A nanobody against a DUF951 domain-containing protein

A histidine set between two prolines marks the site studied here, a patch of loops and strands on a DUF951 domain-containing protein from Bacillota. The binder is a nanobody of 121 residues. All structures and changes in binding come from computation, and none from experiment.

Target: MYELNQIVRLKKPHPCGGKDWEIVRVGEDIKLRCLTCGRFVNLTRDELKKQARPAGNAEEKKANEESGKKV

Starting binder: QVQLQESGGGLVQAGGSLRLSCAASGRTVSDLDIGWFRQAPGTEREFVAAILGGDGSTYYADSVKGRFTISIDKAKNTVYLQMNSLKPEDTAVYYCAAGDALPTIGYEVYWGQGTQVTVSS

Computed backbone of the complex, before any changes:
Amino acid sequence: MYELNQIVRLKKPHPCGGKDWEIVRVGEDIKLRCLTCGRFVNLTRDELKKQARPAGNAEEKKANEESGKKV
Amino acid sequence: QVQLQESGGGLVQAGGSLRLSCAASGRTVSDLDIGWFRQAPGTEREFVAAILGGDGSTYYADSVKGRFTISIDKAKNTVYLQMNSLKPEDTAVYYCAAGDALPTIGYEVYWGQGTQVTVSS
């Protein structure tokens, strides 16, 4: 159920302080890019399922992150 | 795989300064992304500052910009957080965190045990 360009929030914070990741490749594993610092990680689907926060506030999260992401 | 040891916390008056250290072992700090987080009682752990392996890019929470500076001493394998113009609101346990700077399978973050910073008014 993971799609290209989907934004997910992970339970573990990245050391850069970023909390939102964009799915940039969907295959056997899922490749993600931190929206704060641009680091890439590859997670198994099981690992992503464990790390992803519940989707209950996706609309609010997306709006908040858009206002916080202006360059 | 990575062990982190924080030091440099203590009690300081508002307006004062402290320097925190995060000494790493097991890995070279220039191969890691190193961040500082803090947690006050009854609050969630919050991001403070980070320095990335490779290009040395830095990131700061808005609440500390202009007051805190993160830096690296490669010879000592240590990351520093220079905290100036301290406020009572900066009172917290400060943790350093490390992640692998290279693309990997998996997602591991290593944490130190924390160092207390108390800023009195």

Numbering runs sequentially along each chain and follows no antibody scheme. The binder's three variable loops are CDR1, CDR2 and CDR3. Each mutant is made from, and compared with, the incumbent, the best design so far.

Q: In the binder, G53 in CDR2 makes a backbone hydrogen bond to target R39, and T104 in CDR3 grazes target N42. How would you describe the predicted impact of G53L+T104V on binding?

A: Negative, most likely. The mutant has no reliable modelled pose. Leucine may crowd the backbone's approach to R39, but either mutation could be responsible.

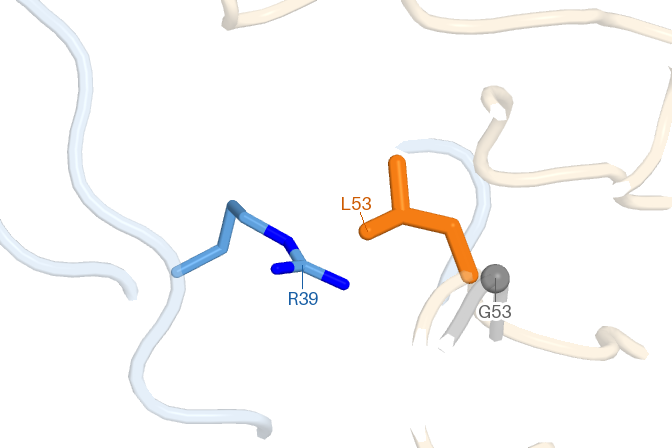
G53L beside target R39, with the old side chain in gray, the new one in orange and target residues in blue. The close-ups each come from a single predicted structure, whose polar contacts are dashed; the text counts only contacts that most of the models share.

Q: Binder A101, in CDR3, lightly touches target R39. For A101T, which way does predicted binding move?

A: Neither way, to any clear degree. The larger threonine packs against R39, apparently to little benefit, and the incumbent stays.

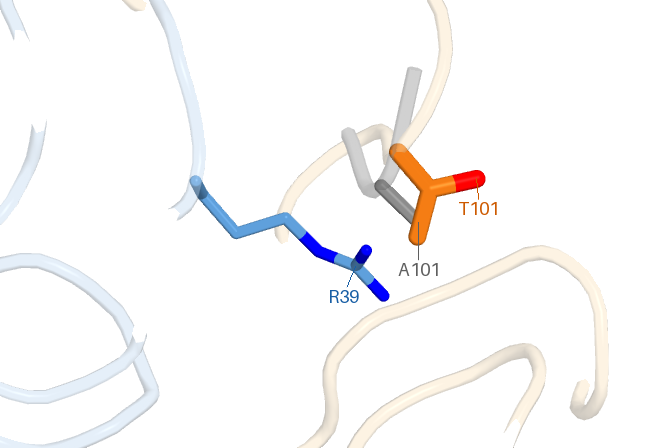
A101T beside target R39.

Q: Binder Y107, in CDR3, packs against target K12, H14 and V41. It hydrogen-bonds to the target backbone at P13 and H14, and through its own backbone to K12. True or false: Y107F changes predicted binding very little.

A: False; predicted binding improves, and Y107F is carried forward. Phenylalanine gives up the bonds to P13 and H14, keeps the other contacts and also reaches target L10 and W21. Without its hydroxyl, the ring probably settles better into this largely nonpolar pocket.

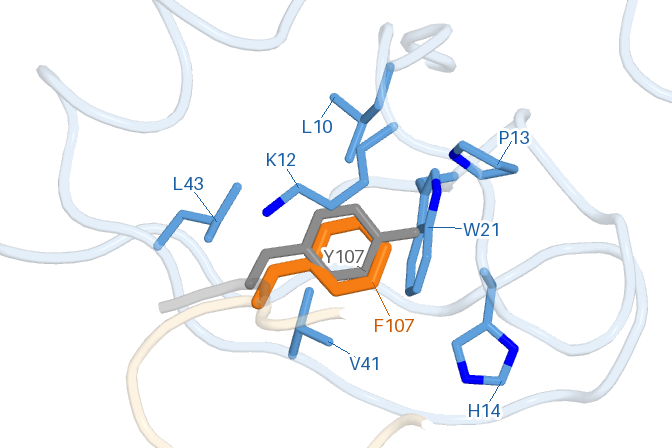
Y107F among target L10, K12, P13, H14, W21 and V41.

Q: Binder F107 now lies against target L10, K12, H14, W21 and V41. Is F107V expected to improve binding, or is it a liability?

A: It is a severe predicted liability, with no dependable pose. Valine is nonpolar too, but probably too short to fill the space the ring occupies.

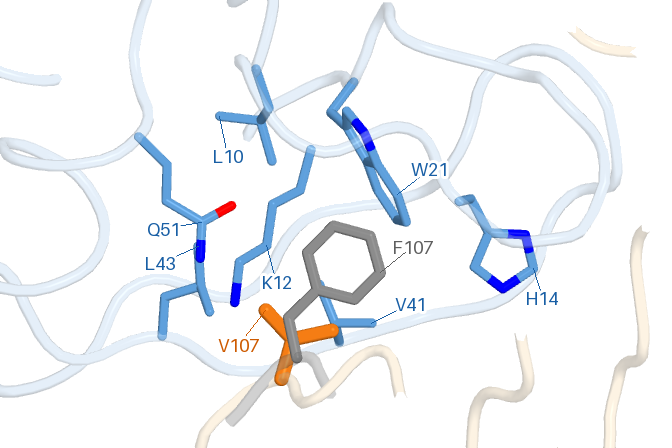
F107V among target L10, K12, H14, W21 and V41.

Q: Binder L52, in CDR2, rests on target C37, and G99, in CDR3, brushes target P15. Were the binder to carry L52Y+G99T, how would it be expected to fare?

A: Likely far worse than the incumbent. No convincing complex emerges. Both mutations add bulk, so crowding is plausible at either position.

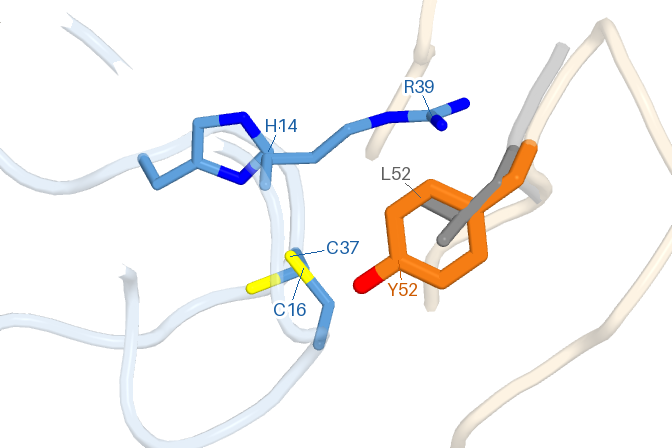
L52Y, overlaid on the incumbent's pose, near target H14, C16, C37 and R39.

Q: Binder G99 and A101 make only glancing contact with target P15 and R39, respectively. How would you describe the predicted impact of G99I+A101S?

A: Strongly negative, most likely, and the pose is uncertain. Since position 101 has tolerated threonine, suspicion falls on the bulky isoleucine at 99, though it is not tested alone.

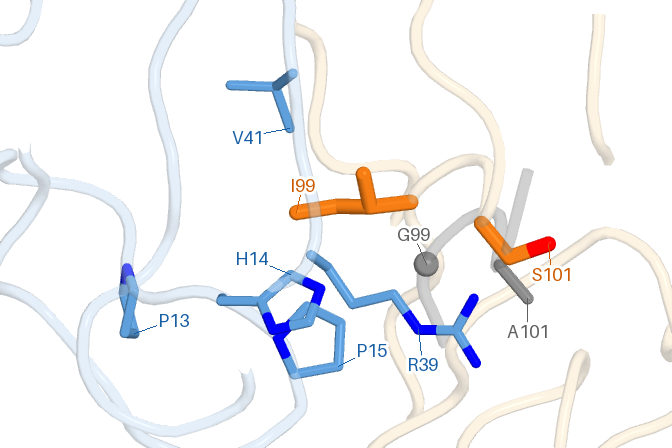
G99I+A101S near target H14, P15, R39 and V41.

Q: Binder V109, in CDR3, packs against target K12 and P15. For V109N, indicate the direction of any predicted change in binding.

A: Sharply downward, with no settled pose. A proline ring and the carbon stem of a lysine are nonpolar surfaces, which probably suit valine better than a polar amide.

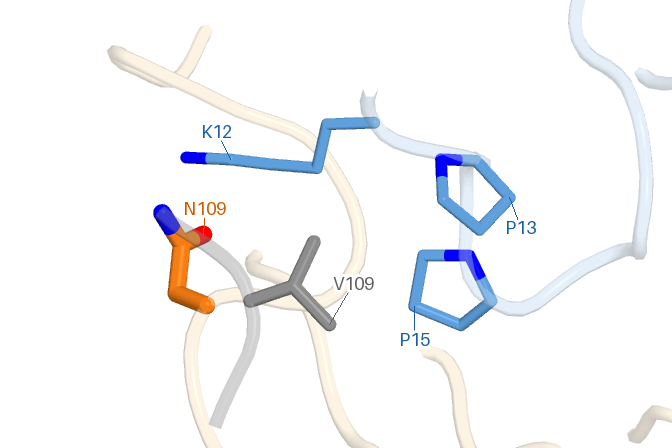
V109N, overlaid on the incumbent's pose, near target K12, P13 and P15.

Q: Binder D33, in CDR1, hydrogen-bonds to target H14, forms a salt bridge with target R39 and packs against both. True or false: D33Y changes predicted binding very little.

A: False; predicted binding deteriorates greatly, and the mutant cannot be placed with confidence. Tyrosine removes the charge that pairs with R39 and probably overfills the space beside H14.

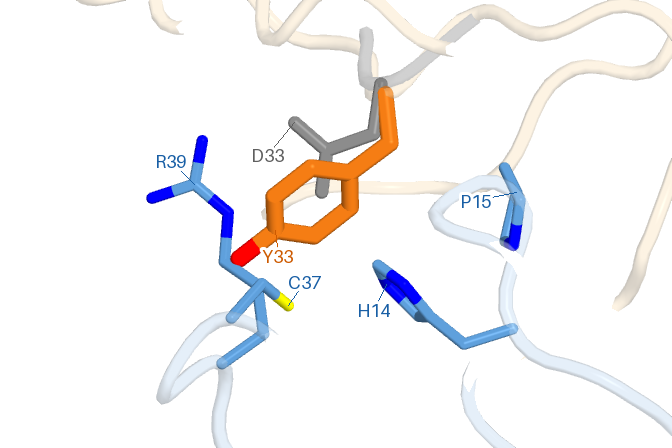
D33Y, overlaid on the incumbent's pose, near target H14, P15, C37 and R39.

Q: In the incumbent, CDR3 residues T104 and I105 only skim target N42. Is T104I+I105R expected to improve binding, or is it a liability?

A: It improves predicted binding and becomes the incumbent. The backbone of I104 hydrogen-bonds to N42, and R105 forms a salt bridge with target D29. Either new contact could help, and their shares cannot be separated.

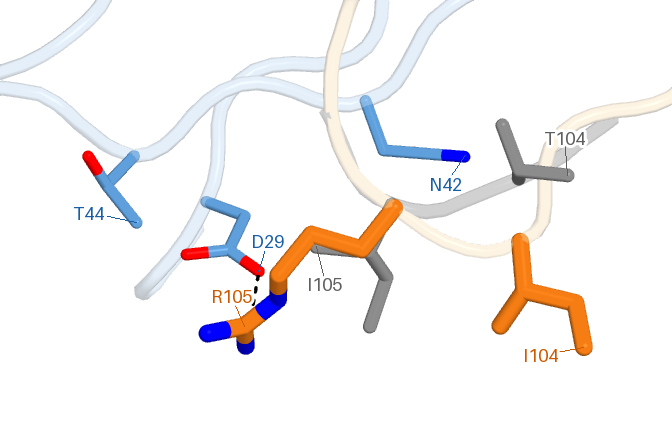
T104I+I105R near target D29, N42 and T44.

Q: Binder G99 brushes target P15, and the backbone of binder A101 now hydrogen-bonds to target R39. How would G99H+A101T be expected to fare?

A: Likely worse than the incumbent. H99 hydrogen-bonds to target H14 and packs against H14 and P15, but T101 only grazes R39, and binder R105 loses its salt bridge to D29. Making room for the histidine may shift CDR3.

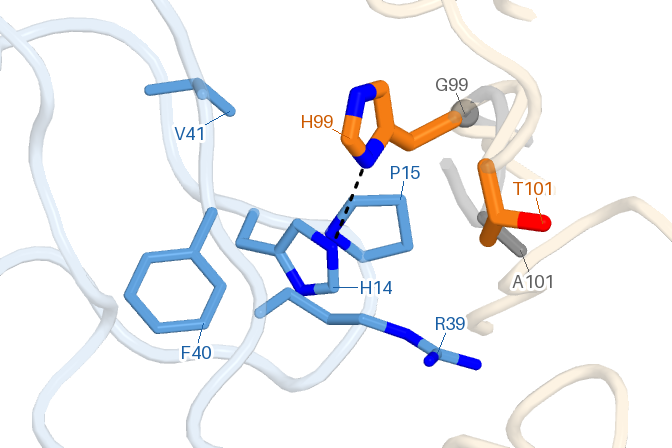
G99H+A101T near target H14, P15, R39 and V41.

Q: Binder L52 lies against target C37 and R39, while G99 remains at the edge of target P15. How would you describe the predicted impact of L52Q+G99H?

A: Very negative, most likely. No trustworthy pose is found, so contacts cannot explain the result. The drop exceeds that of the previous H99 mutant, which casts some suspicion on the glutamine.

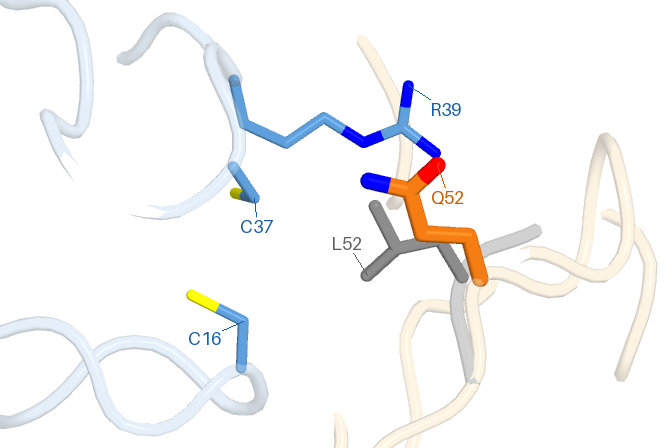
L52Q, overlaid on the incumbent's pose, near target C16, C37 and R39.

Q: Binder S57, in CDR2, has no lasting contact with the target, and A101 has its backbone bond to target R39. For S57R+A101T, which way does predicted binding move?

A: Upward, and both mutations are carried forward. R57 hydrogen-bonds to the backbone of target C37, and T101 packs against R39. The gain comes even though R57 sits near the like charge of R39 and the salt bridge from binder R105 to D29 disappears. The earlier neutral result for A101T points toward the long reach of arginine, but that test used a different incumbent.

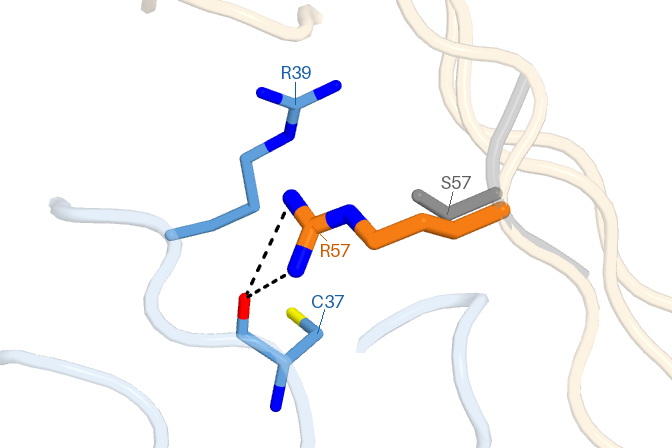
S57R beside target C37 and R39.

Q: Binder R57 bonds to the backbone of target C37, close to target R39, and A98, in CDR3, just touches target P15. True or false: R57H+A98T changes predicted binding very little.

A: False; predicted binding falls steeply, leaving no credible pose. Histidine may be too short to reach C37, or threonine may disturb the base of CDR3.

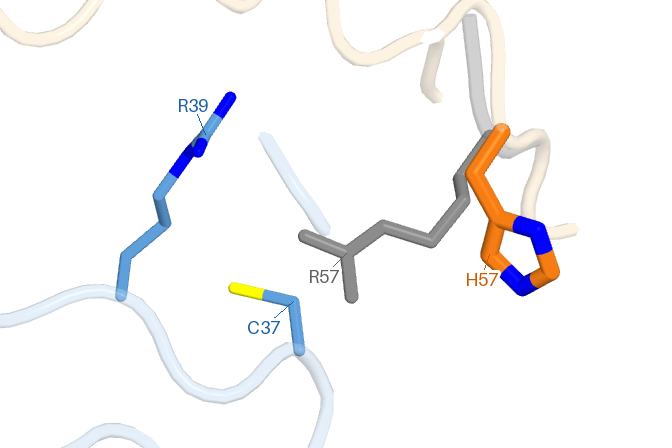
R57H, overlaid on the incumbent's pose, near target C37 and R39.

Q: Binder Y59, in CDR2, covers target T36 and C37. Is Y59L expected to improve binding, or is it a liability?

A: It is a predicted liability. Leucine packs against target C16 instead, and binder R57 no longer lies near R39. The broad ring probably covers T36 and C37 in a way leucine cannot.

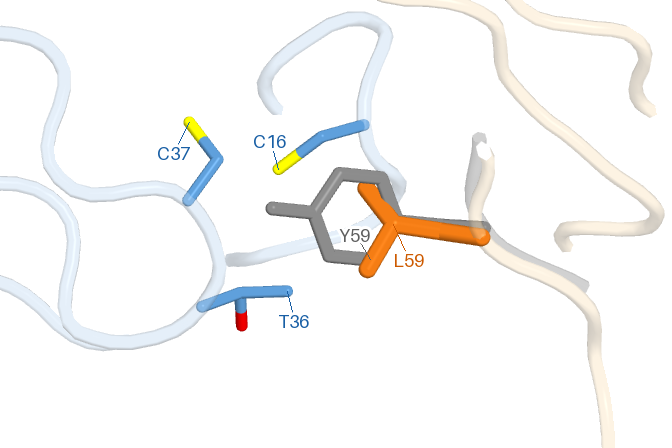
Y59L near target C16, T36 and C37.

Q: Binder I34, in CDR1, grazes target P15, and L52 packs against target C37 and R39. How would I34Q+L52Q be expected to fare?

A: Likely much worse than the incumbent. Q34 still grazes P15, but Q52 keeps only faint contact with C37 and R39. Binder D33 loses its hydrogen bond to H14, and R57 its bond to C37, suggesting a wider loosening.

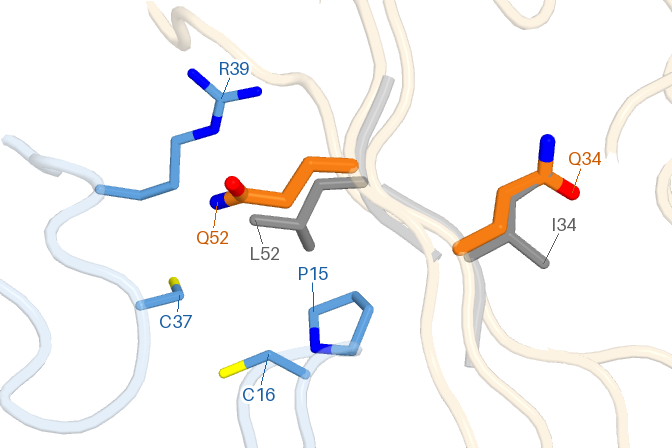
I34Q+L52Q near target P15, C16, C37 and R39.

Q: Binder L52 sits against target C37 and R39. How would you describe the predicted impact of L52Q alone?

A: Strongly negative, most likely. The same packing fades and the same two hydrogen bonds vanish, so this mutation suffices without I34Q. Leucine's compact, nonpolar side chain probably seats CDR2 on the target and steadies the bonds around it.

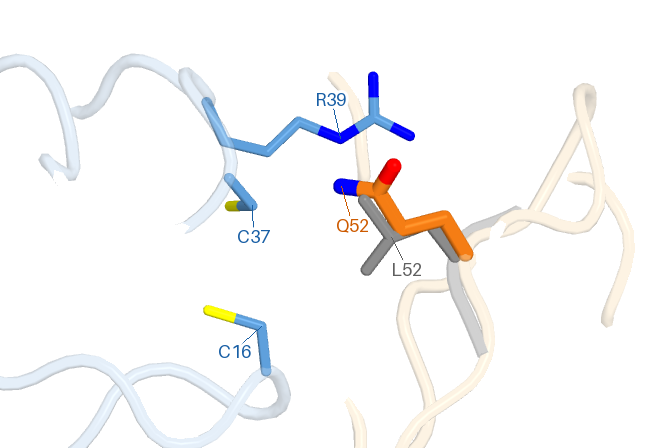
L52Q near target C16, C37 and R39.

Q: Near binder L52 and its contacts with target C37 and R39, G54 has no steady partner. For L52Q+G54D, indicate the direction of any predicted change in binding.

A: Steeply downward. D54 gains a salt bridge with R39, but Q52 again makes little contact, binder G53 loses its backbone bond to R39, and R57 its bond to C37. The new charge pair apparently cannot replace the leucine's packing.

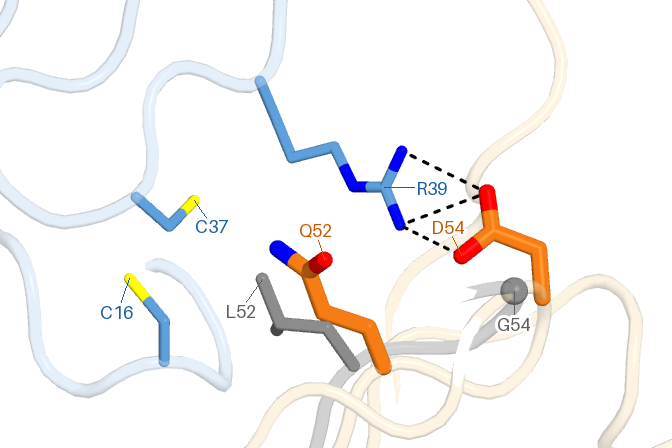
L52Q+G54D near target C16, C37 and R39.

Q: Binder G99 has only its light contact with target P15. True or false: G99H alone changes predicted binding very little.

A: False; predicted binding deteriorates. Histidine again bonds to target H14 and packs against H14 and P15, but binder P103 loses its packing on target V41. A side chain here seems to cost more elsewhere in CDR3 than it gains locally.

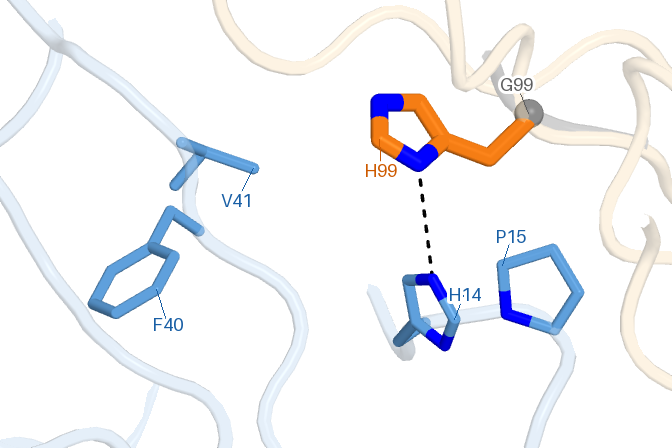
G99H near target H14, P15, F40 and V41.

Q: Binder A50, in CDR2, rests on target C16, and F107 occupies the pocket formed by target L10, K12, H14, W21 and V41. Is A50T+F107E expected to improve binding, or is it a liability?

A: It is a major predicted liability, with no well-defined pose. Burying a charge where the ring sat is probably costly, although threonine could also crowd C16.

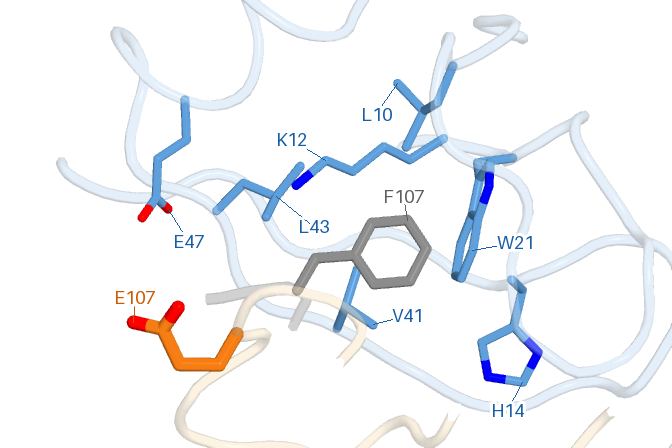
F107E among target L10, K12, H14, W21 and V41.

The best design overall carries S57R+A101T+T104I+I105R+Y107F. It is predicted to bind far better than the starting binder, and its modelled interface is of moderate confidence.

Final binder: QVQLQESGGGLVQAGGSLRLSCAASGRTVSDLDIGWFRQAPGTEREFVAAILGGDGRTYYADSVKGRFTISIDKAKNTVYLQMNSLKPEDTAVYYCAAGDTLPIRGFEVYWGQGTQVTVSS

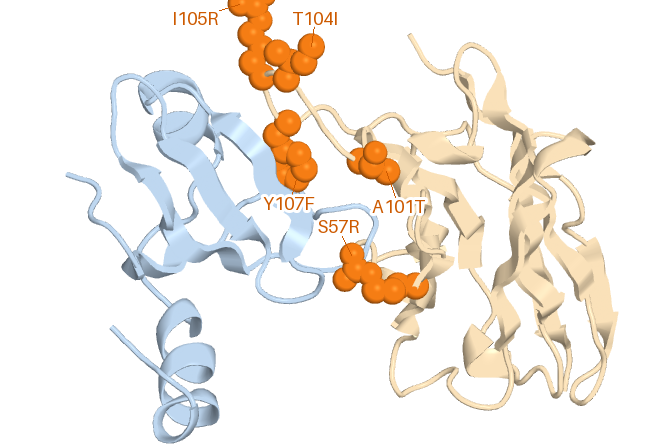
The final complex, with the target in pale blue, the binder in pale orange and the side chains that differ from the start as orange spheres.

The predictions favor a binder that puts phenylalanine at 107, in the pocket lined by target L10, K12, H14, W21 and V41, and a small acidic side chain at 33, between target H14 and R39. They favor nonpolar packing from binder L52 on C37 and R39 and from V109 on K12 and P15, with the ring of Y59 over T36 and C37. Binder framework residues F37 and F47 cover the target loop from P13 to G17 throughout, though neither is mutated. Arginine at 57, with T101, and the pair I104 and R105 are favored as combinations, although the salt bridge to target D29 does not persist.

The predictions argue against a small or charged residue at binder position 107, polar replacements at 52 or 109, tyrosine at 33 and added bulk at G99. A new hydrogen bond or salt bridge appears to be a poor trade when it comes with the loss of existing packing.